Biochemist: The target is Immunity protein 10 from Paracoccaceae: MADIEIRAQAFWTDTEDGTIAVGFASSEDPDDGYVLFEGTAGAPVKTVYVEVSDEIFGSDDAIEAVAFTDTGFTLTLTPRAASKFGMVREVEVHVAPDDAGGAAALVALKSLLG

The starting antibody Fv is: VH: QITLKESGPTLVKPTQTLTLTCTVSGFRFMFFPIHWIRQPPGKALEWLGVIGKKGNAIYNAAFMSRLTITKDNSKNQVVLTMNNMDPVDTATYYCARLVKQLRAFLYWGQGTLVTVSS VL: DIQMTQSPSSLSASVGDRVTITCKASQDISDYLAWYQQKPGKAPKLLIYDASTRHTGVPDRFSGSGYGTDFTFTISSLQPEDIATYFCQQSYSYPFTFGQGTKLEIK

The predicted pose of the binder on its target:
């Protein structure tokens, strides 16, 4: 069981000048939970900034693993990041299969992390 | 395309209240803090403050007694209000978005000139 | 507040010259230092972040170095289109603060 579960209904895929911001949120209200990734295309994964549901729960070098499925992913934070993020180790994100915005966000995340 | 645009240009008289609006498009405004930065003619940029995702603001202490930053989510707008304007407040005012991974301002509005004179 | 002291205030150089600008922080800011280019009537453009990393699309004649309090920005071979004001900015703590800028002109 993940520490945080996000049934994402709002998404963004901001790309400009090689900088990528991709996000998954439960609603249009940030207080309902979200996960945000920011990075530069082609840069090491350790440089990616991750933020989970609050501006104070953010760090680079926070990703231990991301396991993708057809309809989402599970983010595993490093032990260091988990402590900083209020003892959150796993974040599970669900994207509806037919949500075009969600599909685009998953593609963008794979591109950022690949 | 990510854009930010400040209202104006604006002429105000000393002691009047300045109100500037930053209208954003091309990104999910609710999920990104918006900063205000000004540049007096020929001088260094000055960071004024930021409004966060939850509508909370952090101000530069030098301005906080007369500065208010708010947001209107329905209009994708951030509003700067500065009371008791003085000729030294004459500057170009920018709204900007910081990219956390860069720790730097990547996206800037075009800037708006505010002139304070009698 | 962290004061950013930049030098020189202005600089005149010839095309092809190496140009060096320095920025000093009043306290340790690690590598949380950005360099911007600003042309008249325009918003600043990000060139360097994390003291030494070029932003995507920035020509490799632009470079930065430093850590802690002393930072250097270099244009290795000045081009005519590089006429601008250049300034540093710390993002270590609020309030974010900027150097006063270096106005670069071509002889």
């Amino acid at each position: 069981m993940a520490d945080i579960e996000i049934r994402a209904q709002a998404f963004w895929t901001d790309t400009e000048d090689g900088t990528i911001a991709v996000g998954f949120a439960s609603s249009e209200d940030p207080d309902d939970g979200y996960v945000l990734f920011e990075g530069t295309a082609g840069a090491p994964v350790k440089t990616v900034y991750v933020e989970v549901s609050d501006e104070i729960f953010g760090s680079d070098d926070a990703i231990e693993a991301v396991a993708f499925t057809d309809t989402g992913f599970t983010l595993t934070l490093t032990p260091r990041a988990a402590s900083k993020f209020g003892m959150v180790r796993e974040v599970e994100v669900h994207v509806a299969p037919d949500d075009a915005g969600g599909a685009a966000a998953l593609v963008a995340l794979k591109s950022l992390l690949g | 395309q990510i854009t930010l645009k400040e209202s104006g240009p604006t002429l105000v008289k000393p002691t009047q209240t300045l109100t500037l609006t930053c209208t954003v498009s091309g990104f999910r405004f609710m999920f990104f803090p918006i900063h205000w930065i000004r540049q007096p003619p020929g001088k260094a940029l000055e960071w004024l403050g930021v409004i966060g995702k939850k509508g909370n603001a952090i101000y530069n202490a030098a301005f906080m007694s007369r500065l208010t930053i708010t947001k209107d989510n329905s209009k994708n707008q951030v509003v700067l209000t500065m009371n008791n304007m003085d000729p030294v407040d004459t500057a170009t005012y920018y709204c900007a978005r910081l990219v956390k991974q860069l720790r730097a301002f990547l996206y800037w509005g075009q800037g708006t000139l505010v002139t304070v004179s009698s | 507040d962290i004061q950013m002291t930049q030098s020189p205030s202005s600089l005149s150089a010839s095309v092809g010259d190496r140009v060096t600008i320095t920025c000093k922080a009043s306290q340790d800011i690690s590598d949380y230092l950005a360099w911007y280019q600003q042309k008249p009537g325009k918003a600043p453009k990000l060139l360097i972040y994390d003291a030494s990393t070029r932003h995507t699309g920035v020509p490799d004649r632009f470079s930065g170095s430093g850590y802690g309090t002393d930072f250097t920005f270099t244009i290795s071979s000045l081009q005519p289109e590089d006429i601008a004001t250049y300034f540093c900015q710390q993002s270590y703590s609020y309030p974010f603060t900027f150097g006063q800028g270096t106005k670069l002109e071509i002889k």

Structural biologist: All structures and binding outcomes here are predictions from modeled complexes, not measurements.

Biochemist: Numbering sequentially along the heavy (H:) and light (L:) chains, with target residues unprefixed, what do H:F31L and H:L102F do?

Structural biologist: This mutant comes out far behind the start, our baseline, in the prediction. In CDR-H1, H:Phe31 nestles among the target's Trp12, Ala25, Glu28, Pro30 and Tyr34, while H:Leu102 in CDR-H3 only grazes Thr19 and Thr40. The mutant cannot be placed reliably. Losing the ring at H:31 may matter, but neither substitution is isolated.

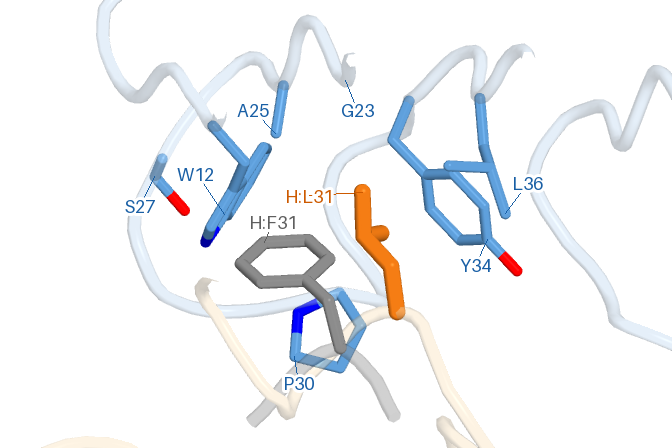
H:F31L near Trp12, Pro30 and Tyr34, with the old side chain gray, the new one orange and target residues blue. Here and below, any dashes link polar atoms that lie close in one sampled model; the description keeps to bonds found in a majority of the models.

Biochemist: What about H:F31W with H:R103G?

Structural biologist: It is predicted to bind worse. Tryptophan keeps phenylalanine's partners, but glycine removes the CDR-H3 salt bridge to Asp60. Either the extra bulk or the missing charge could be responsible.

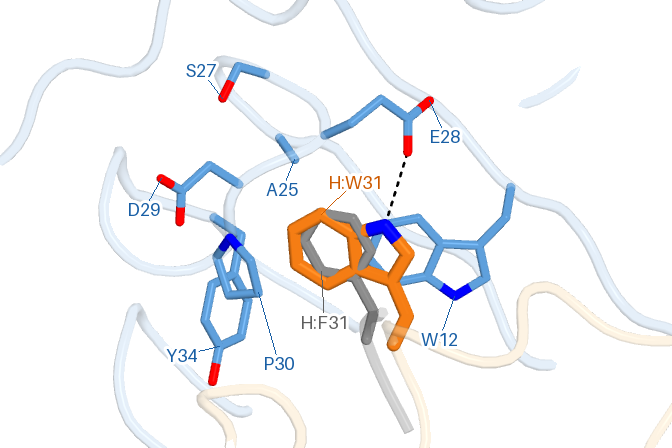
H:F31W among the target's Trp12, Ala25, Pro30 and Tyr34.

Biochemist: And H:R28M with H:M30P, both in CDR-H1?

Structural biologist: That pair outperforms in silico and becomes the baseline. H:Arg28 lay along Ala10, Phe11 and Trp12, hydrogen-bonding to the Phe11 backbone and pairing with Glu28. Methionine simply rests against Trp12 and Glu28. H:Pro30 retains contact with the target's Pro30 and might stiffen the loop, though the credit cannot be divided.

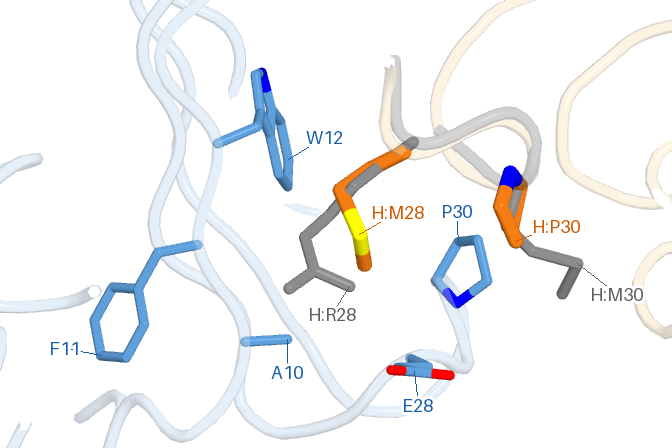
H:R28M and H:M30P beside the target's Trp12, Glu28 and Pro30.

Biochemist: How does H:L106D with L:Y49S fare?

Structural biologist: It underperforms the new baseline in silico. H:Leu106 in CDR-H3 leaned on Thr19, and framework L:Tyr49 brushed Thr40. Neither replacement holds a contact, and the Fv sits differently. Aspartate may be unwelcome against so acidic a target.

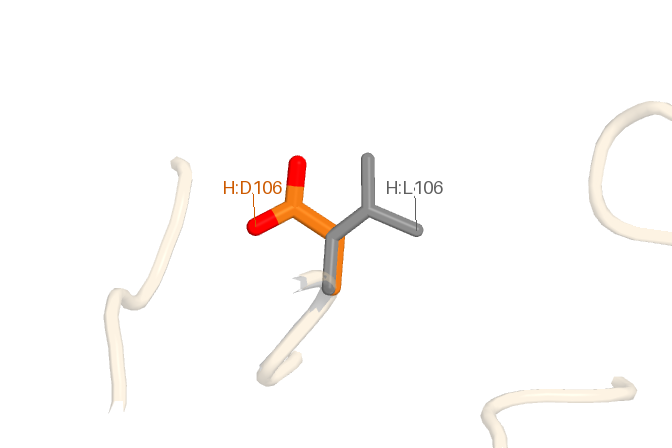
H:L106D, with the old binder laid onto the new pose and no target residue close enough to draw.

Biochemist: What does H:M28L do alone?

Structural biologist: It comes out about level in the prediction, so methionine stays. Leucine also touches Trp12 and Glu28, apparently an adequate hydrophobic substitute in this setting.

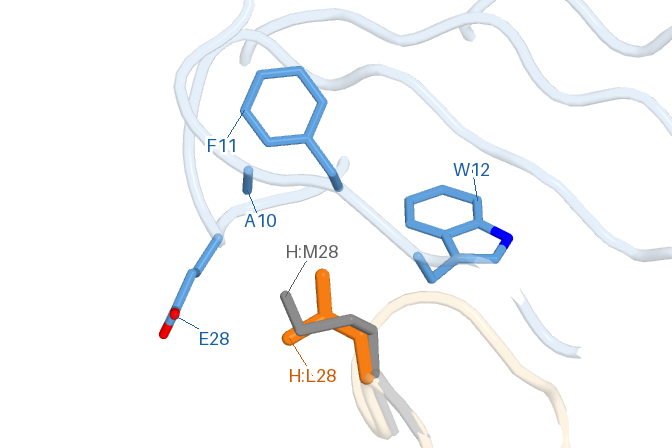
H:M28L beside the target's Trp12 and Glu28.

Biochemist: And H:R97K in CDR-H3?

Structural biologist: The mutant is predicted to bind worse. Arginine formed a salt bridge with Asp14, whereas lysine finds no lasting partner. The charge is unchanged, so arginine's reach and broad guanidinium group probably matter.

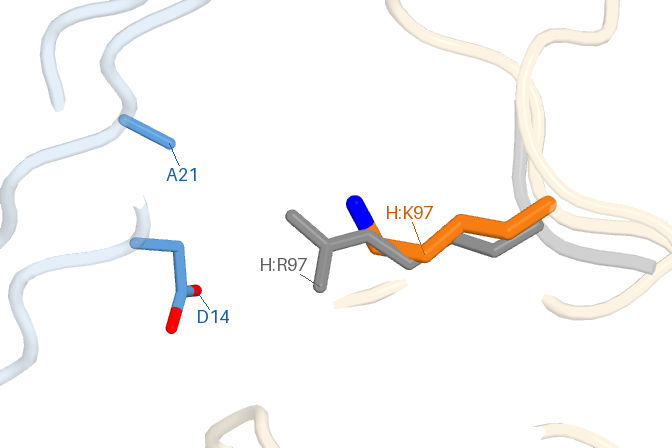
H:R97K with the target's Asp14 and Ala21.

Biochemist: What happens with H:M28I plus H:F31Y?

Structural biologist: In the prediction, it falls far behind. The pose changes, and both positions let go of the patch around Trp12. An added hydroxyl may fit poorly there, or isoleucine's branching may disturb the loop.

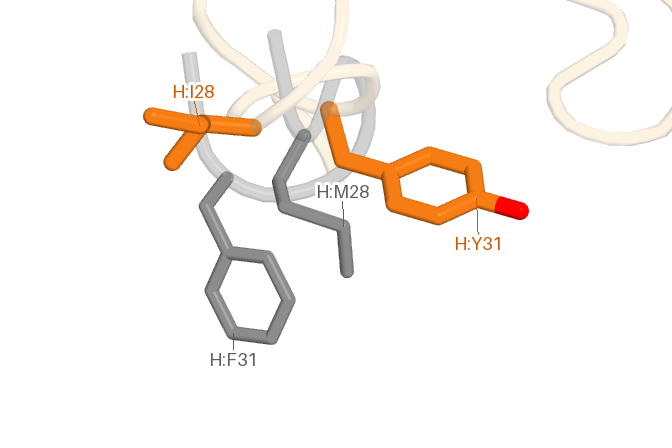
H:F31Y and H:M28I, with the old binder laid onto the new pose and no target residue near enough to show.

Biochemist: How about H:M28V with H:Y107K?

Structural biologist: This underperforms in silico. The shorter valine keeps Trp12 but loses Glu28. In CDR-H3, lysine turns tyrosine's packing against Glu16 into a salt bridge, while H:Arg97 switches from Asp14 to Glu38. The new charge pairs seemingly fail to offset what is lost.

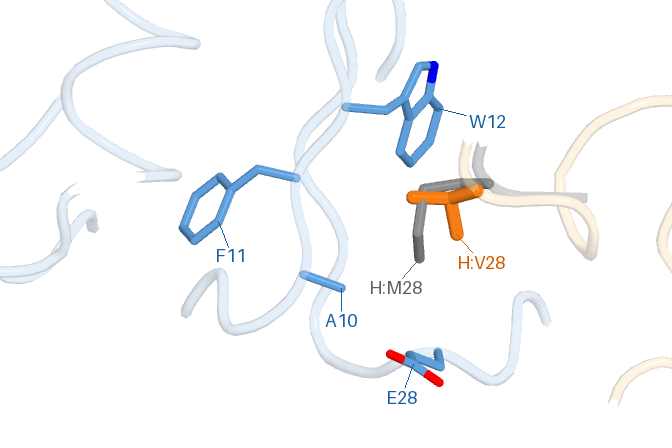
H:M28V near the target's Trp12 and Glu28.

Biochemist: And H:G52K with H:L102S?

Structural biologist: They come out behind in the prediction. Lysine in CDR-H2 forms a salt bridge with Glu55, which glycine hardly reached. However, serine gives up leucine's light touch on Thr19 and Thr40, and neighboring H:Gln101 loses Glu38 and Gly39, suggesting an unsettled CDR-H3.

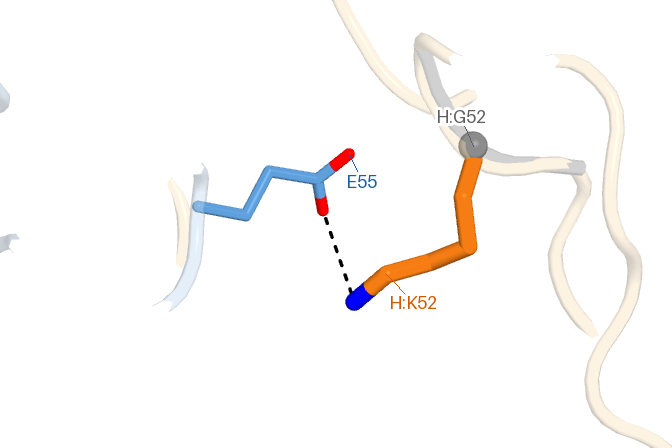
H:G52K beside the target's Glu55.

Biochemist: What comes of H:F32W in CDR-H1?

Structural biologist: It is predicted to bind worse. Tryptophan preserves phenylalanine's contact with Trp12 and adds Ala21 and Glu38, so the contacts do not explain the decline.

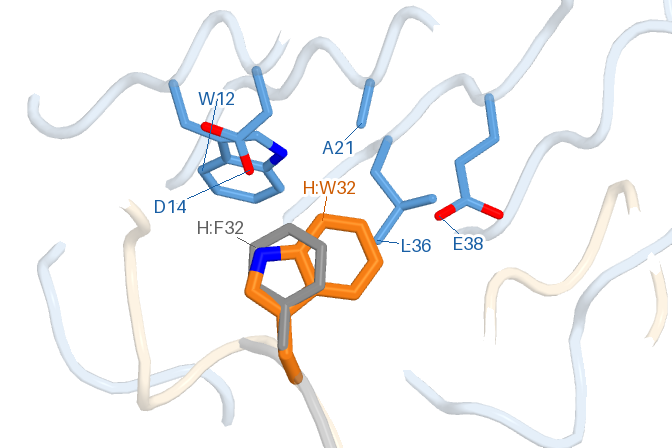
H:F32W among the target's Trp12, Ala21 and Glu38.

Biochemist: And H:V99P in CDR-H3?

Structural biologist: That underperforms by a wide margin in silico. Valine only skims Thr19 and Glu38, and proline skims Glu38, but H:Gln101 loses its backbone hydrogen bond to Glu38. Proline restricts the backbone and lacks an amide hydrogen, so it may distort the loop.

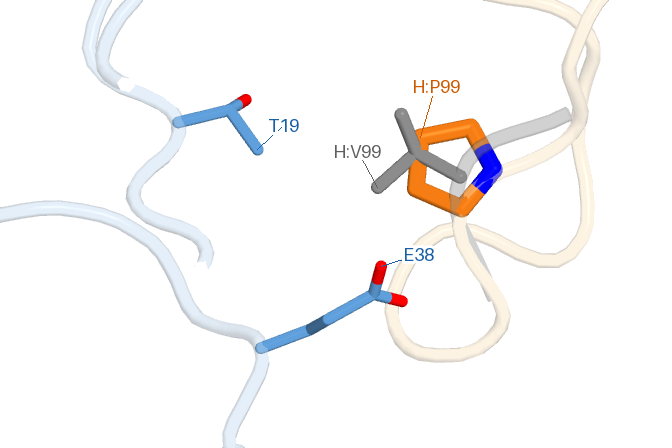
H:V99P near the target's Thr19 and Glu38.

Biochemist: What about H:K100Y together with L:T56K?

Structural biologist: The prediction puts this mutant behind. Tyrosine in CDR-H3 keeps the backbone bond to Glu38 and packing against the target's Tyr49, but forfeits the Glu51 salt bridge. In CDR-L2, lysine still touches Asp17 without threonine's hydrogen bond to its backbone. Either polar loss could account for it.

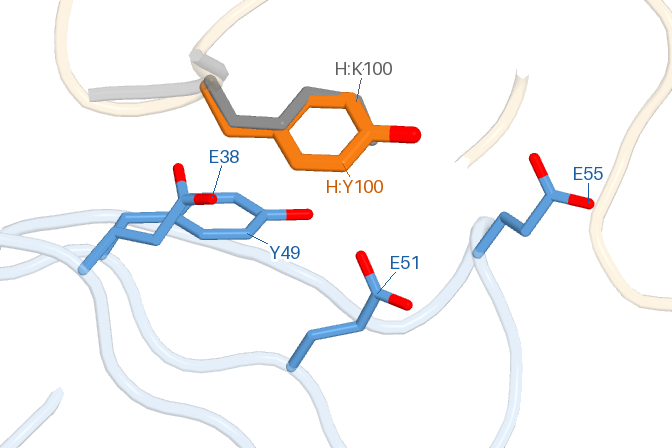
H:K100Y with the target's Glu38, Tyr49 and Glu51.

Biochemist: How does H:K53V in CDR-H2 do?

Structural biologist: It is predicted to bind far better and becomes the baseline. Valine gives up lysine's salt bridge to Glu51, yet stays against the target's Pro30 and Glu55 and keeps the backbone bond to Glu55. Next door, H:Lys54 trades its Asp54 salt bridge for packing and gains a hydrogen bond to the Ser53 backbone. A compact hydrophobic residue may suit this partly nonpolar spot by avoiding the cost of burying a charge.

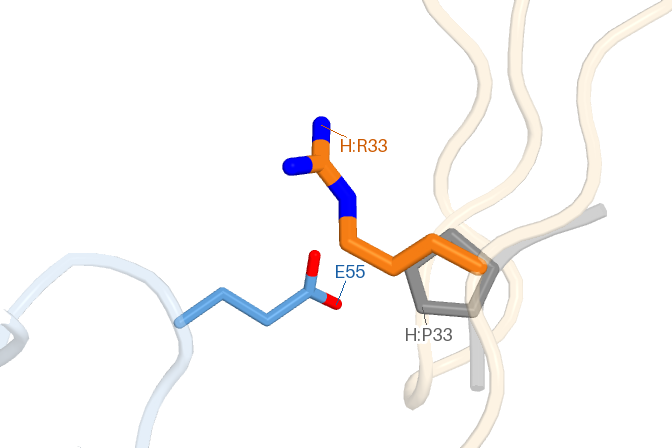
H:P33R, a separate substitution, beside the target's Glu55.

Biochemist: Stepping back to the mutant that precedes H:K53V, how does H:P33R with H:Y107N compare with the baseline that still has H:Lys53?

Structural biologist: It underperforms in silico and is not kept. Arginine in CDR-H1 forms a salt bridge with Glu55, which proline scarcely met, and asparagine replaces tyrosine's packing with a hydrogen bond to Glu16. Meanwhile H:Phe32 loses Trp12 and H:Lys100 loses Glu51, which may outweigh those gains. Of these substitutions, only H:K53V is carried forward.

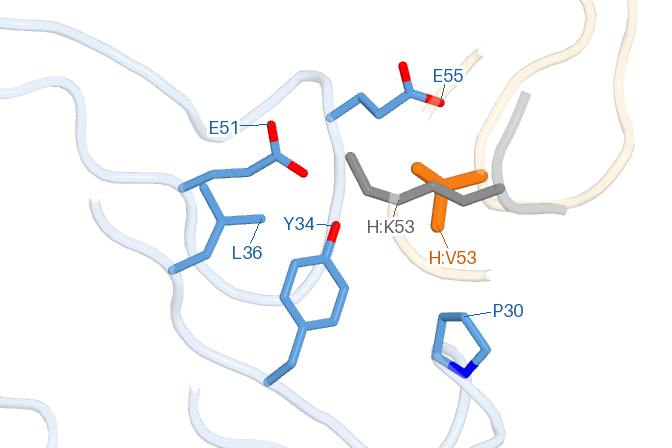
H:K53V among the target's Pro30, Tyr34, Glu51 and Glu55.

Biochemist: With H:Val53 in place, what do H:F32Y and H:Q101N do?

Structural biologist: Together they come out ahead in the prediction and join the baseline. Tyrosine stays against Trp12, adds a hydrogen bond to it and reaches Leu36. Asparagine keeps glutamine's packing with Glu38 and Gly39 and its hydrogen bond to Thr40, but drops Tyr49 and the backbone bond to Glu38. H:Arg97 also loses Asp14. Tyrosine's new bond is a plausible benefit, but neither substitution is tested alone.

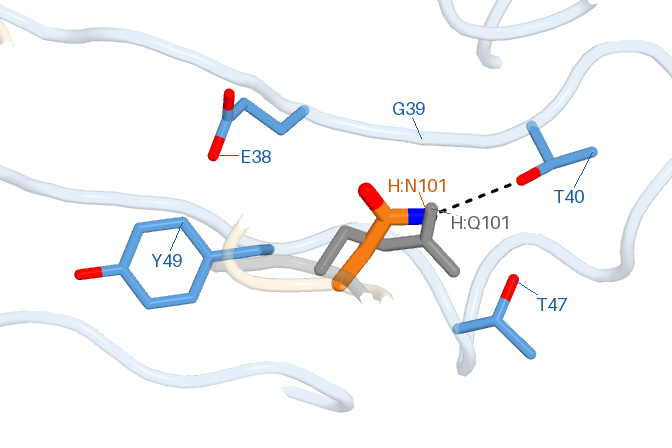
H:Q101N near the target's Glu38, Gly39 and Thr40.

Biochemist: And H:M28L on this baseline?

Structural biologist: Here it is predicted to bind far worse. Leucine keeps Trp12 but loses methionine's contact with Glu28, while H:Arg97 regains Asp14. Those shifts hardly explain so large a drop. The same substitution was neutral earlier, so its effect appears to depend on the surrounding sequence.

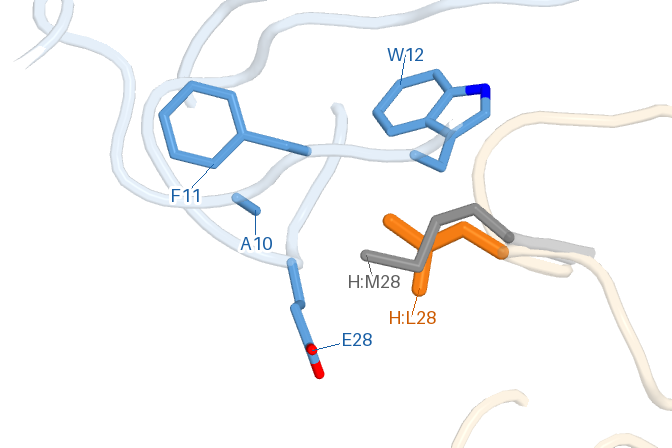
H:M28L with the target's Ala10, Phe11, Trp12 and Glu28.

Biochemist: Which design ranks highest overall?

Structural biologist: The one carrying H:R28M, H:M30P, H:F32Y, H:K53V and H:Q101N, which has a confidently modeled interface and is predicted to bind far better than the start: VH: QITLKESGPTLVKPTQTLTLTCTVSGFMFPFYPIHWIRQPPGKALEWLGVIGVKGNAIYNAAFMSRLTITKDNSKNQVVLTMNNMDPVDTATYYCARLVKNLRAFLYWGQGTLVTVSS VL: DIQMTQSPSSLSASVGDRVTITCKASQDISDYLAWYQQKPGKAPKLLIYDASTRHTGVPDRFSGSGYGTDFTFTISSLQPEDIATYFCQQSYSYPFTFGQGTKLEIK

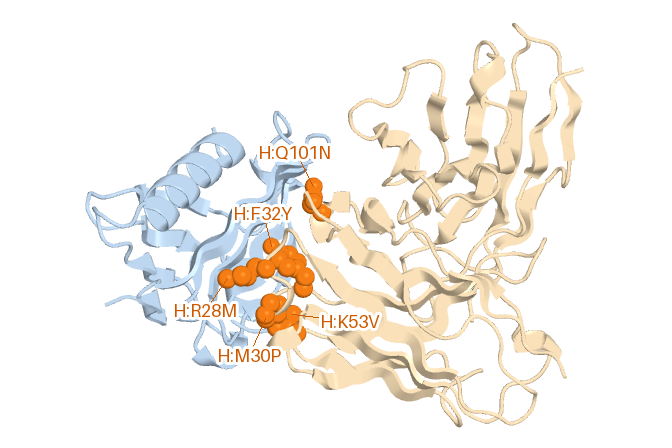
The whole final complex, with the target pale blue, the binder pale orange and side chains that differ from the start as orange spheres.

Biochemist: So what does this target want from a binder?

Structural biologist: Around its Trp12, Pro30 and Tyr34, the predictions favor closely fitted, mostly nonpolar side chains: flexible H:Met28, rigid H:Pro30, aromatic H:Phe31, hydrogen-bonding H:Tyr32 and compact H:Val53, the clearest individual gain.

For the acidic surface, they favor keeping H:Lys54 at Asp31, H:Arg97 at Glu38, H:Lys100 at Glu51 and H:Arg103 at Asp60. H:Asn101 and L:Thr56 supply hydrogen bonds to Thr40 and Asp17, and H:Tyr107 lies against Glu16.

They disfavor proline at H:99, lysine at H:97, tryptophan at H:32 and, in the best design, leucine at H:28. Every mutant replacing H:Phe31 falls behind, as does every one whose new basic side chain makes a salt bridge, although all carry a second substitution. Despite the target's acidity, fit and loop shape appear to count for more than extra positive charge.